The target is a BlaI/MecI/CopY family transcriptional regulator from Saprospirales.

Target sequence: MTDRKPTDAELEVLRILWEHGPSSVRFVNEALSKNREVVYTTTLKMMQVMTEKKGFLKRDTSDRTHLYEALLTQEQVQQNMFDRMLDSVFQGSPLKLVVQALGHENTSLEDLEAIKEIISQLEKEKQ

Starting nanobody, numbered sequentially along the chain: QVQLVESGGGLVQPGRSLRLSCAASGYTSRNQGKAWYRQAPGKQRELVASISVSGSSYYADSVKGRFTISRDNGKNTVYLQMNSLKPEDTAVYYCNVILYDYWGQGTQVTVSS

A model of the two together, with the target as the first chain:
Amino acid sequence: MTDRKPTDAELEVLRILWEHGPSSVRFVNEALSKNREVVYTTTLKMMQVMTEKKGFLKRDTSDRTHLYEALLTQEQVQQNMFDRMLDSVFQGSPLKLVVQALGHENTSLEDLEAIKEIISQLEKEKQ
Amino acid sequence: QVQLVESGGGLVQPGRSLRLSCAASGYTSRNQGKAWYRQAPGKQRELVASISVSGSSYYADSVKGRFTISRDNGKNTVYLQMNSLKPEDTAVYYCNVILYDYWGQGTQVTVSS
């Protein structure tokens, strides 16, 4: 079985489908091509593999033009990337990752107050 | 951390039905899509059906109309209802958490007269 993480190219396809909804291979290929040359047959094969082998997309074949739709949400992909970072960089320690994130210069006081509430709720659930 | 346990396989005659179950554990598995794959002897593992968190589903052409994937989020369990079974459906069926390399041990389905 191949790596279950979406490749960078597959993430680009997912982002297009999240933004535009069900779309044809031509539409996706044209969107990818706005920034770089992308061969249509490469896009077609990638979306077929994402559908037929990886389970990332589904397609509707009820019309001559097949439409593809993401089966994954942005949140699901974010969770997967978080889990991989946790395992690979932070040795499976959520504490180490959280400490690093809280020390980030972009963490606001509003964020900290929200995090305190989350912690309080989790503590109640452990009792 | 995540464990997947498949069950419900067996030997059945062509035209009959089976229902496979995949009980999942671990927090990560609860909010992820699930899939059924199968592997026949001498063949590569192939995607049979998948279901998103919201219940949207995909089916391989070879099983469309005969198989139905469903999920019960309260039990963190995924099902594969397999109707009108054919000899070519004979395989070990595996449950998988989409995006992750989490697999069960598989359950054998044999369709033979």

None of these binders was made or tested, and all structures and binding outcomes are predictions.

The first mutant carried S50D in the binder's CDR2, where the serine had only grazed the target's G55 and L71. The model suggested that it would bind far less tightly than the starting design, and could not place it on the target with confidence. A glycine and a leucine offer no charge to balance an aspartate, which may explain the loss.

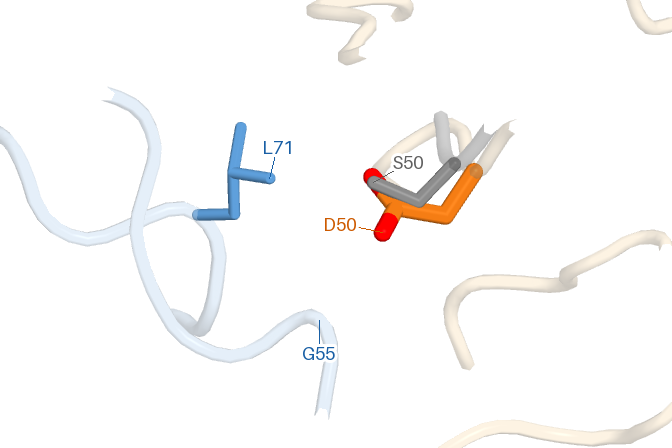
S50D beside the target's G55 and L71, with the old side chain in gray, the new one in orange and target residues in blue. These views use one predicted model apiece and draw its polar contacts as dashes; the text follows the consensus of the predictions, so the two can differ.

S57G in CDR2 was paired with D101T in CDR3. The serine had lightly touched the target's K58, and the aspartate its R4. This mutant was predicted to bind much more weakly than the starting design, and its position on the target was uncertain. Glycine may have loosened CDR2, or threonine may have given up an attraction to the positive arginine.

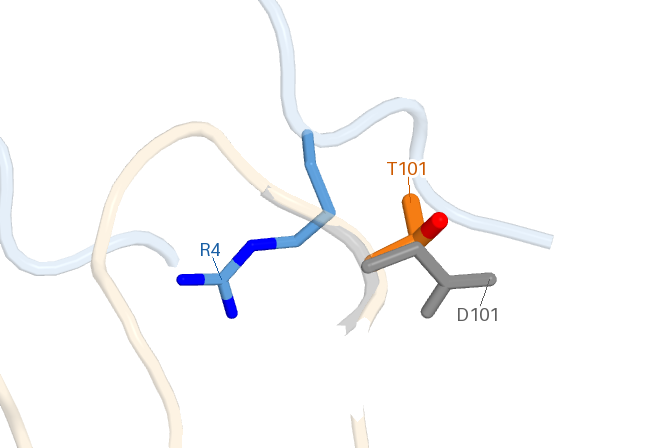
D101T with the target's R4.

S57I and D101L put hydrophobic side chains at those same binder positions, near the target's K58 and R4. Predicted binding ended up far worse, with no reliable binding mode. Greasy groups are poor partners for charged ones, though either substitution could have been responsible.

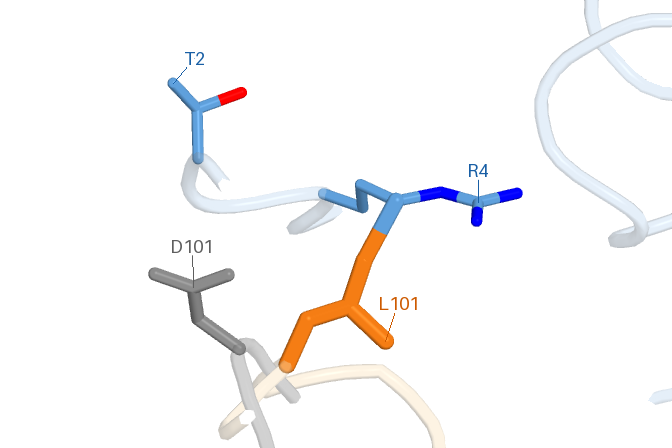
D101L with the target's T2 and R4.

S57A came together with I98V in CDR3. The binder's S57 had brushed the target's K58, while I98 had rested against the target's G55 and F56. In the model, the pair made the binder grip more tightly than the starting design. A57 still brushed K58, V98 packed against F56 but no longer G55, and the binder's Y58 gained contact with the target's E52. Trimming these side chains may have let the surfaces settle together, although neither substitution could be credited separately. Both were carried forward in the best design so far.

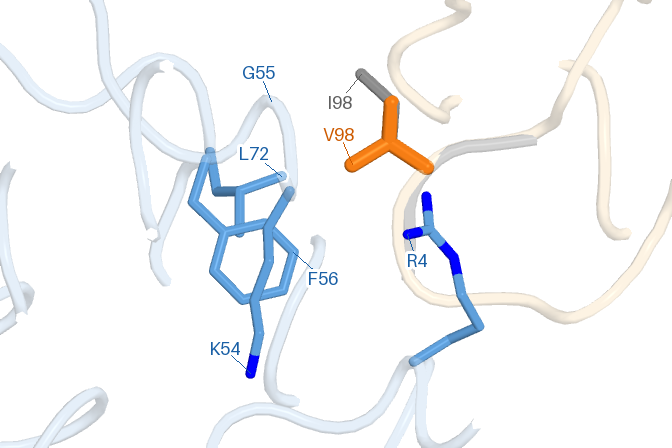
I98V with the target's R4, K54, G55, F56 and L72.

The next mutant combined S56T in CDR2 with D101Y. The binder's S56 had formed a hydrogen bond with the target's K58, and D101 had sat at the edge of its R4. This was likely a much poorer binder than the best design so far, and no dependable complex emerged. Threonine keeps a hydroxyl but adds a branch that could disturb the bond, while tyrosine trades a negative charge for bulk.

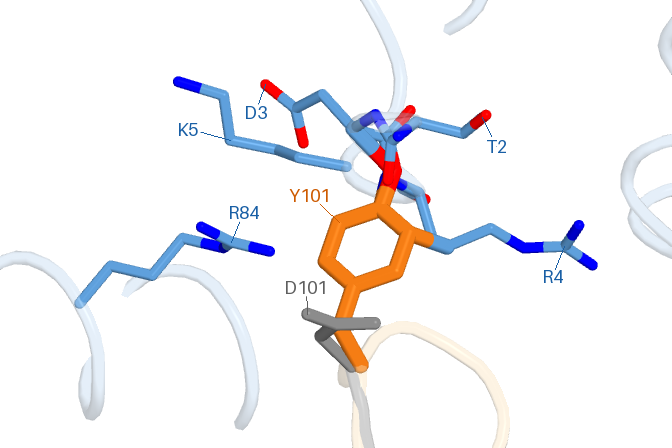
D101Y with the target's T2, D3, R4, K5 and R84.

V53A in CDR2 was tried with Y100P in CDR3. The valine had made only slight contact with the target's Q76. The tyrosine had packed against the target's N80 and D83 and hydrogen bonded to D83 and the backbone of N80, while its own backbone bonded to the target's R4. The model pointed to far looser binding and left the docking in doubt. Proline lacks the ring, the hydroxyl and the backbone NH of tyrosine, making it the likelier cause.

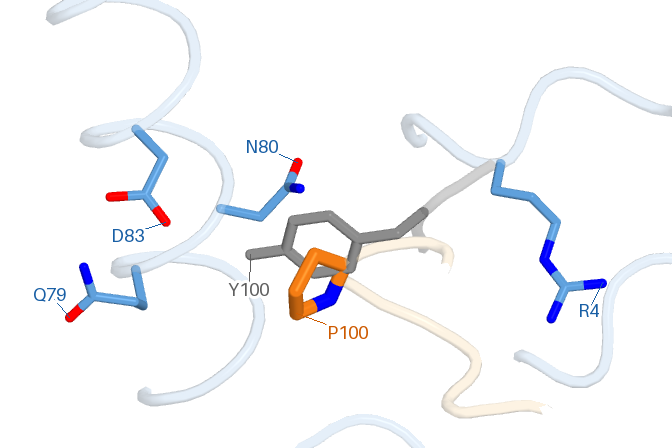
Y100P with the target's R4, Q79, N80 and D83.

N31M changed a CDR1 residue whose backbone had hydrogen bonded to the target's Q76. This mutant was expected to bind much less tightly than the best design so far. The methionine made no lasting contact with the target. Since the lost bond came from the backbone, asparagine may have helped indirectly by holding the loop in shape.

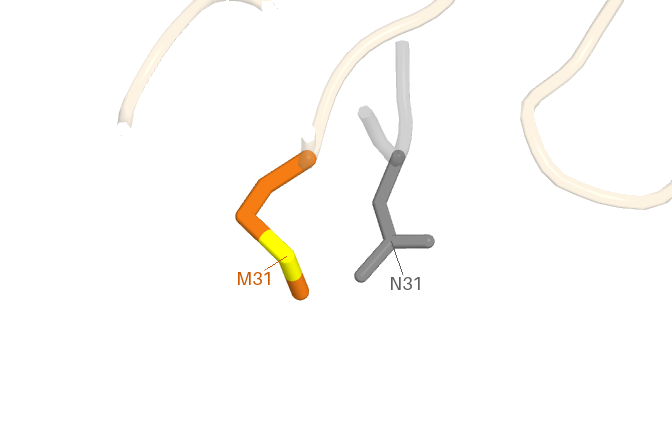
N31M, with no target residue near enough to be drawn.

N31S and Y100T placed small hydroxyl side chains at the binder positions that had engaged the target's Q76 and its R4, N80 and D83, respectively. Computed binding came out far worse, and the model found no convincing fit. Serine may not support CDR1 as asparagine did, and threonine's hydroxyl cannot reach as far as tyrosine's.

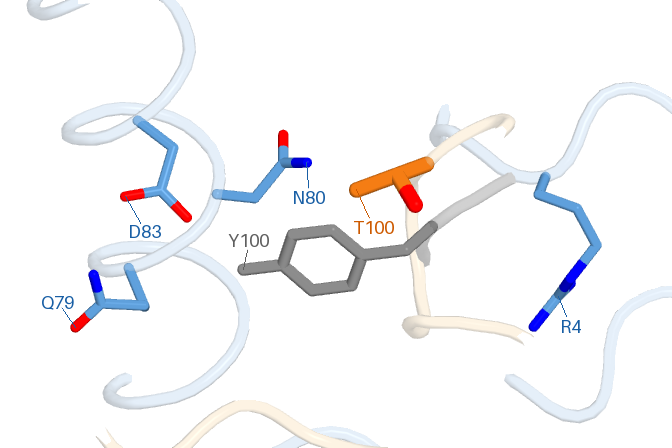
Y100T with the target's R4, Q79, N80 and D83.

Y100V alone replaced the binder's tyrosine that lay against the target's N80 and D83. It was predicted to weaken binding greatly, and the binder could not be positioned reliably. With nothing else changed, this result showed that the position mattered in its own right, probably because valine supplies neither a broad ring nor a side-chain hydrogen bond.

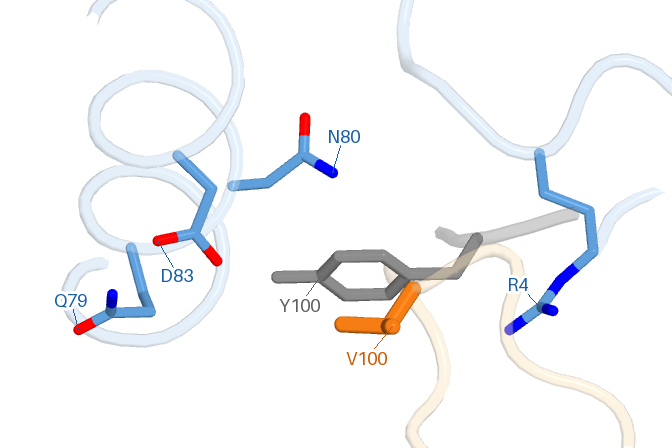
Y100V with the target's R4, Q79, N80 and D83.

T28R changed a CDR1 threonine that had just reached the target's D83. The model rated this a likely better binder than the best design so far. The arginine packed against D83 and formed salt bridges with the target's D83 and D87, while the binder's Q32 lost its packing on the target's Q76. Those aspartates lie about a turn apart on one helix, and a long, positive side chain appears well suited to spanning them. T28R was kept.

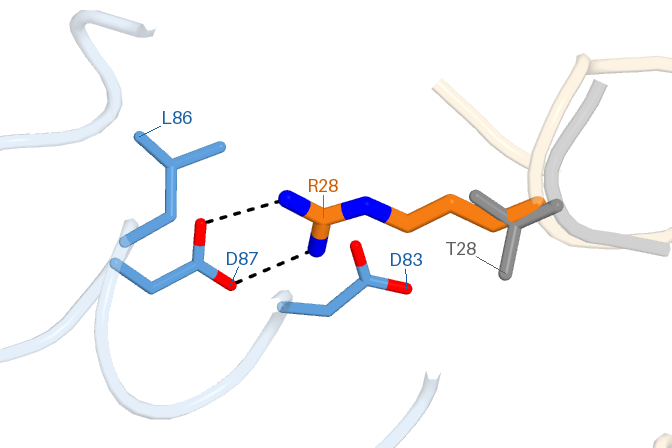
T28R with the target's D83, L86 and D87.

S56W was combined with V97S in CDR3. The binder's S56 had hydrogen bonded to the target's K58, and V97 had skimmed its R4. The prediction was for much looser binding than the best design so far, without a trustworthy pose. Tryptophan removes the hydroxyl and could crowd the lysine, while serine might support the base of CDR3 less well than valine.

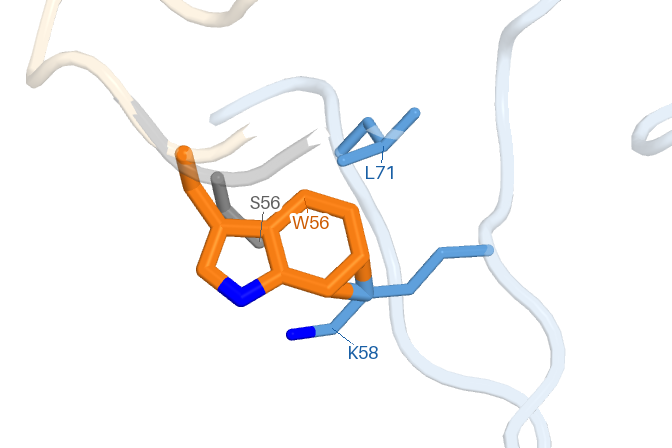
S56W with the target's K58 and L71.

S50M lengthened the binder's serine that grazed the target's G55 and L71. This mutant was computed to bind far more weakly. Methionine did pack against L71, but the binder's S52 lost its own contact there, and its L47 and Y58 came away from the target's K53 and E52, respectively. The larger side chain may have propped the surfaces apart, costing more than it gained.

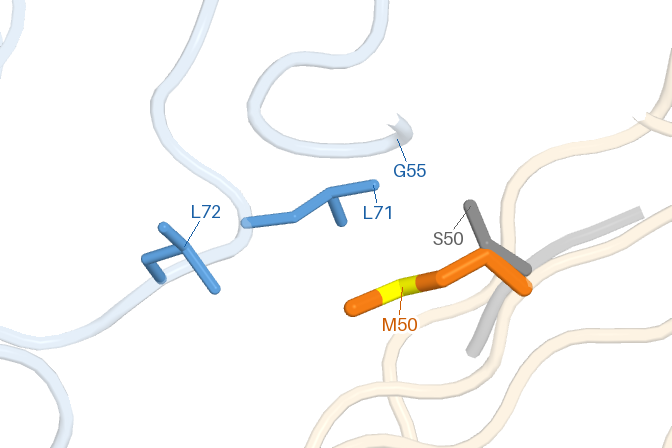
S50M with the target's G55, L71 and L72.

Y100I returned to the binder's tyrosine, which was still packing on the target's N80 and D83, bonding to D83 and reaching R4 through its backbone. Predicted binding again ended up much worse, with no clear placement on the target. Isoleucine is larger than valine, but hydrophobic bulk seemed no substitute for a ring and hydroxyl on this polar patch.

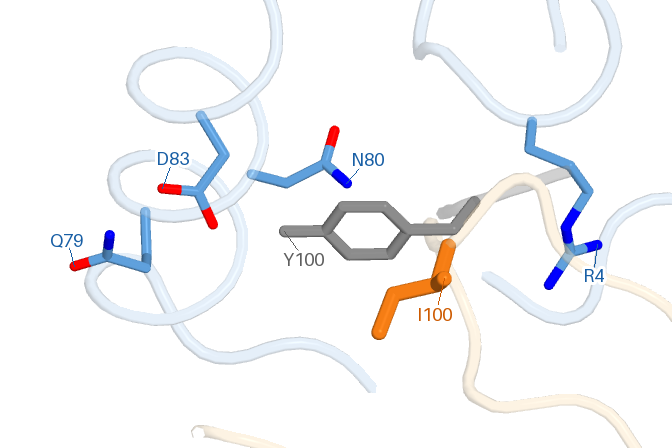
Y100I with the target's R4, Q79, N80 and D83.

S50G was paired with L99W in CDR3. The serine had been in light contact with the target's G55 and L71. The leucine had nestled among the target's P6, F56, L72, V77 and N80, with backbone hydrogen bonds to its N80 and R84. The pair was expected to reduce affinity sharply, and the modelled arrangement was uncertain. Tryptophan may be too large for that mostly hydrophobic pocket, though removing the serine could also have contributed.

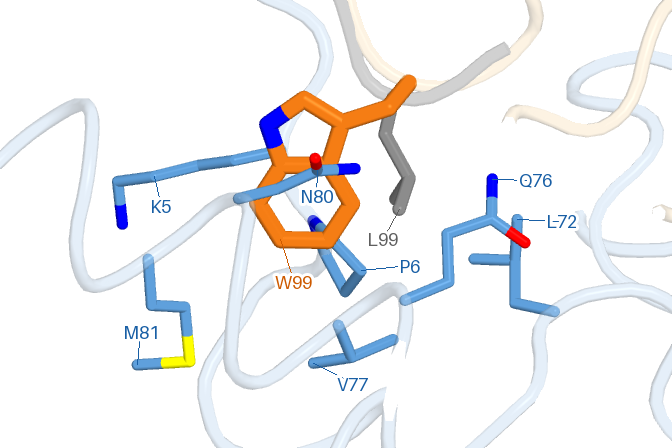
L99W with the target's K5, P6, L72, Q76, V77, N80 and M81.

S50D was then tried in the design carrying S57A, I98V and T28R, where the serine still grazed the target's G55 and L71. The prediction was of a far poorer binder than the best design so far. This time the aspartate could be placed, and it made the same faint contacts as serine. Those contacts did not explain the drop, but taking a charge out of water without giving it a partner could.

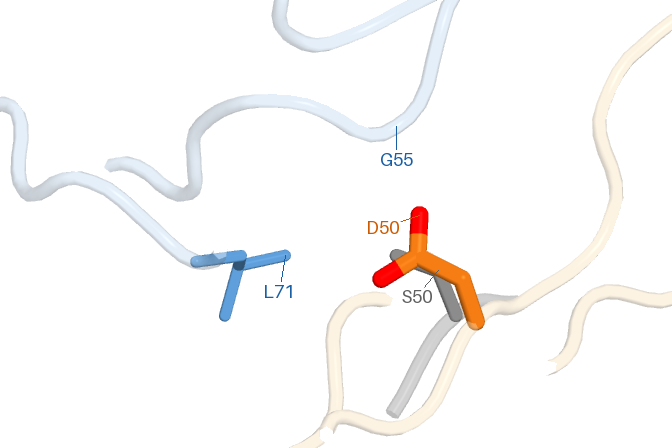
S50D with the target's G55 and L71.

S52I in CDR2 was combined with D101Y. The binder's S52 had packed against the target's L71, and D101 had lightly touched its M1, T2 and R4. Modelling suggested a much weaker hold on the target and produced no credible pose. Isoleucine might have crowded a spot that serine already filled, but tyrosine also removed the negative charge near R4.

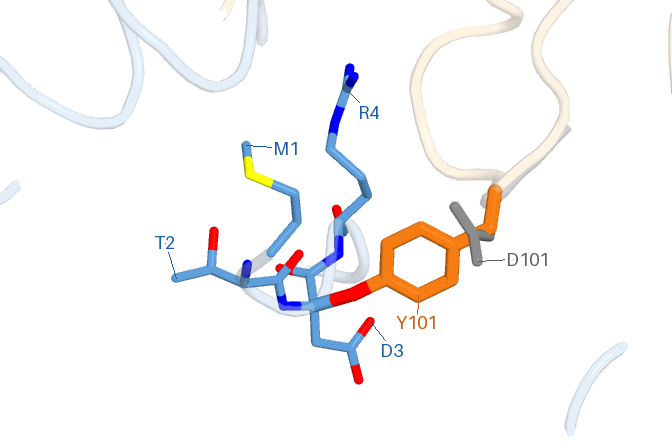
D101Y with the target's M1, T2, D3 and R4.

V97D and Y100S both changed CDR3. The valine had skimmed the target's R4, while the tyrosine had engaged its R4, N80 and D83. This mutant was predicted to bind far less tightly, and where it would sit remained unclear. Losing the tyrosine could account for that, as in earlier mutants, so the aspartate's own effect was unknown.

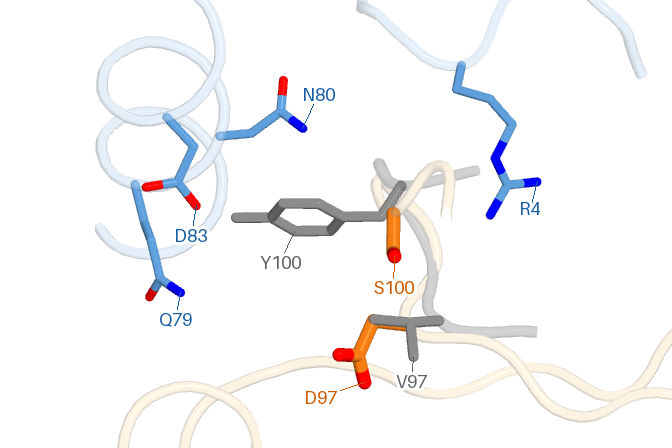
Y100S and V97D with the target's R4, Q79, N80 and D83.

D101W alone replaced the binder's aspartate at the fringe of the target's M1, T2 and R4. Computed binding turned out much worse. Tryptophan packed against M1 and R4, but the binder's Y100 lost its backbone hydrogen bond to R4, and its L47 lost contact with the target's K53. Every replacement tried at position 101 had removed the negative charge, suggesting that it mattered more than aspartate's faint contacts implied.

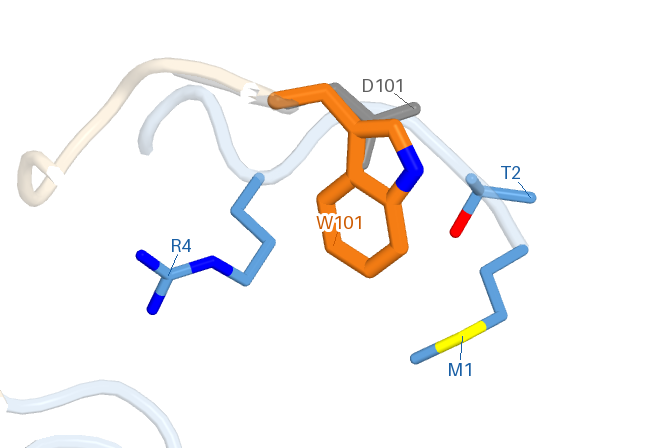
D101W with the target's M1, T2 and R4.

R30K and G33L both changed CDR1. The arginine had made no persistent contact with the target, and the glycine had only brushed the target's Q76. Together they were predicted to strengthen binding over the best design so far. K30 likewise made no persistent contact, while L33 packed against the target's L71 and L72, and the binder's V98 gained a backbone hydrogen bond to the target's R4. Meanwhile, the binder's L47 and L99 lost their packing on the target's K53 and F56, respectively, and Y100 lost its backbone bond to R4. Leucine covering a hydrophobic patch was the more plausible source of the gain, though it was never tried alone. Both substitutions were kept.

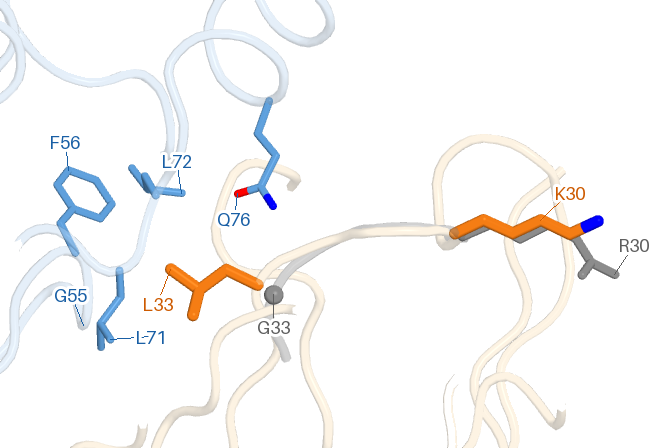
G33L and R30K with the target's G55, F56, L71, L72 and Q76.

That mutant was the best design overall, carrying T28R, R30K, G33L, S57A and I98V. It was predicted to bind far better than the starting nanobody, with moderate confidence in its modelled interface.

Final sequence: QVQLVESGGGLVQPGRSLRLSCAASGYRSKNQLKAWYRQAPGKQRELVASISVSGSAYYADSVKGRFTISRDNGKNTVYLQMNSLKPEDTAVYYCNVVLYDYWGQGTQVTVSS

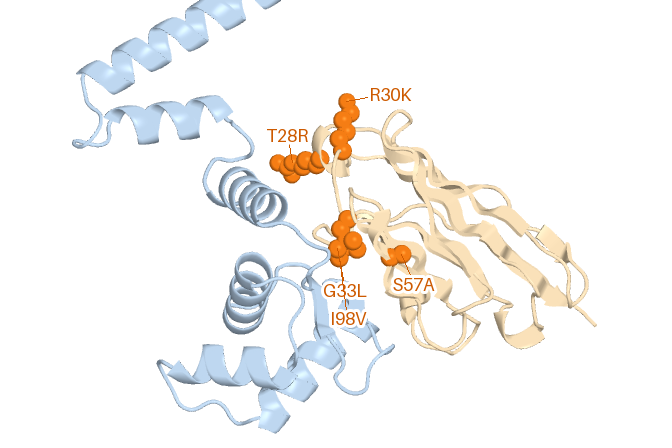
The final complex, with the target in pale blue, the binder in pale orange and side chains that differ from the start as orange spheres.

Against this target, the predictions favor moderately sized hydrophobic side chains at the center of the interface. The binder's L99 sat among the target's P6, L72, Q76, V77 and N80, its V98 against F56, and its L33 against L71 and L72. On the target's acidic helix face, they favor tyrosine at binder position 100 to pack on N80 and bond to D83, and arginine at position 28 to pair with D83 and D87. The binder's N31, Y37 and N96 supplied hydrogen bonds to the target's Q76, K53 and R4, respectively, and its Y58 covered the target's T51, E52 and K58.

The predictions also favor keeping the binder's N31, its aspartate at 101 and its serine at 50. Small side chains at 52, 56 and 57 look safest, although that evidence came only from paired substitutions. The changes to avoid are a negative charge or extra bulk at 50, a nonaromatic replacement at 100, bulky uncharged residues at 101 and probably a large ring at 99.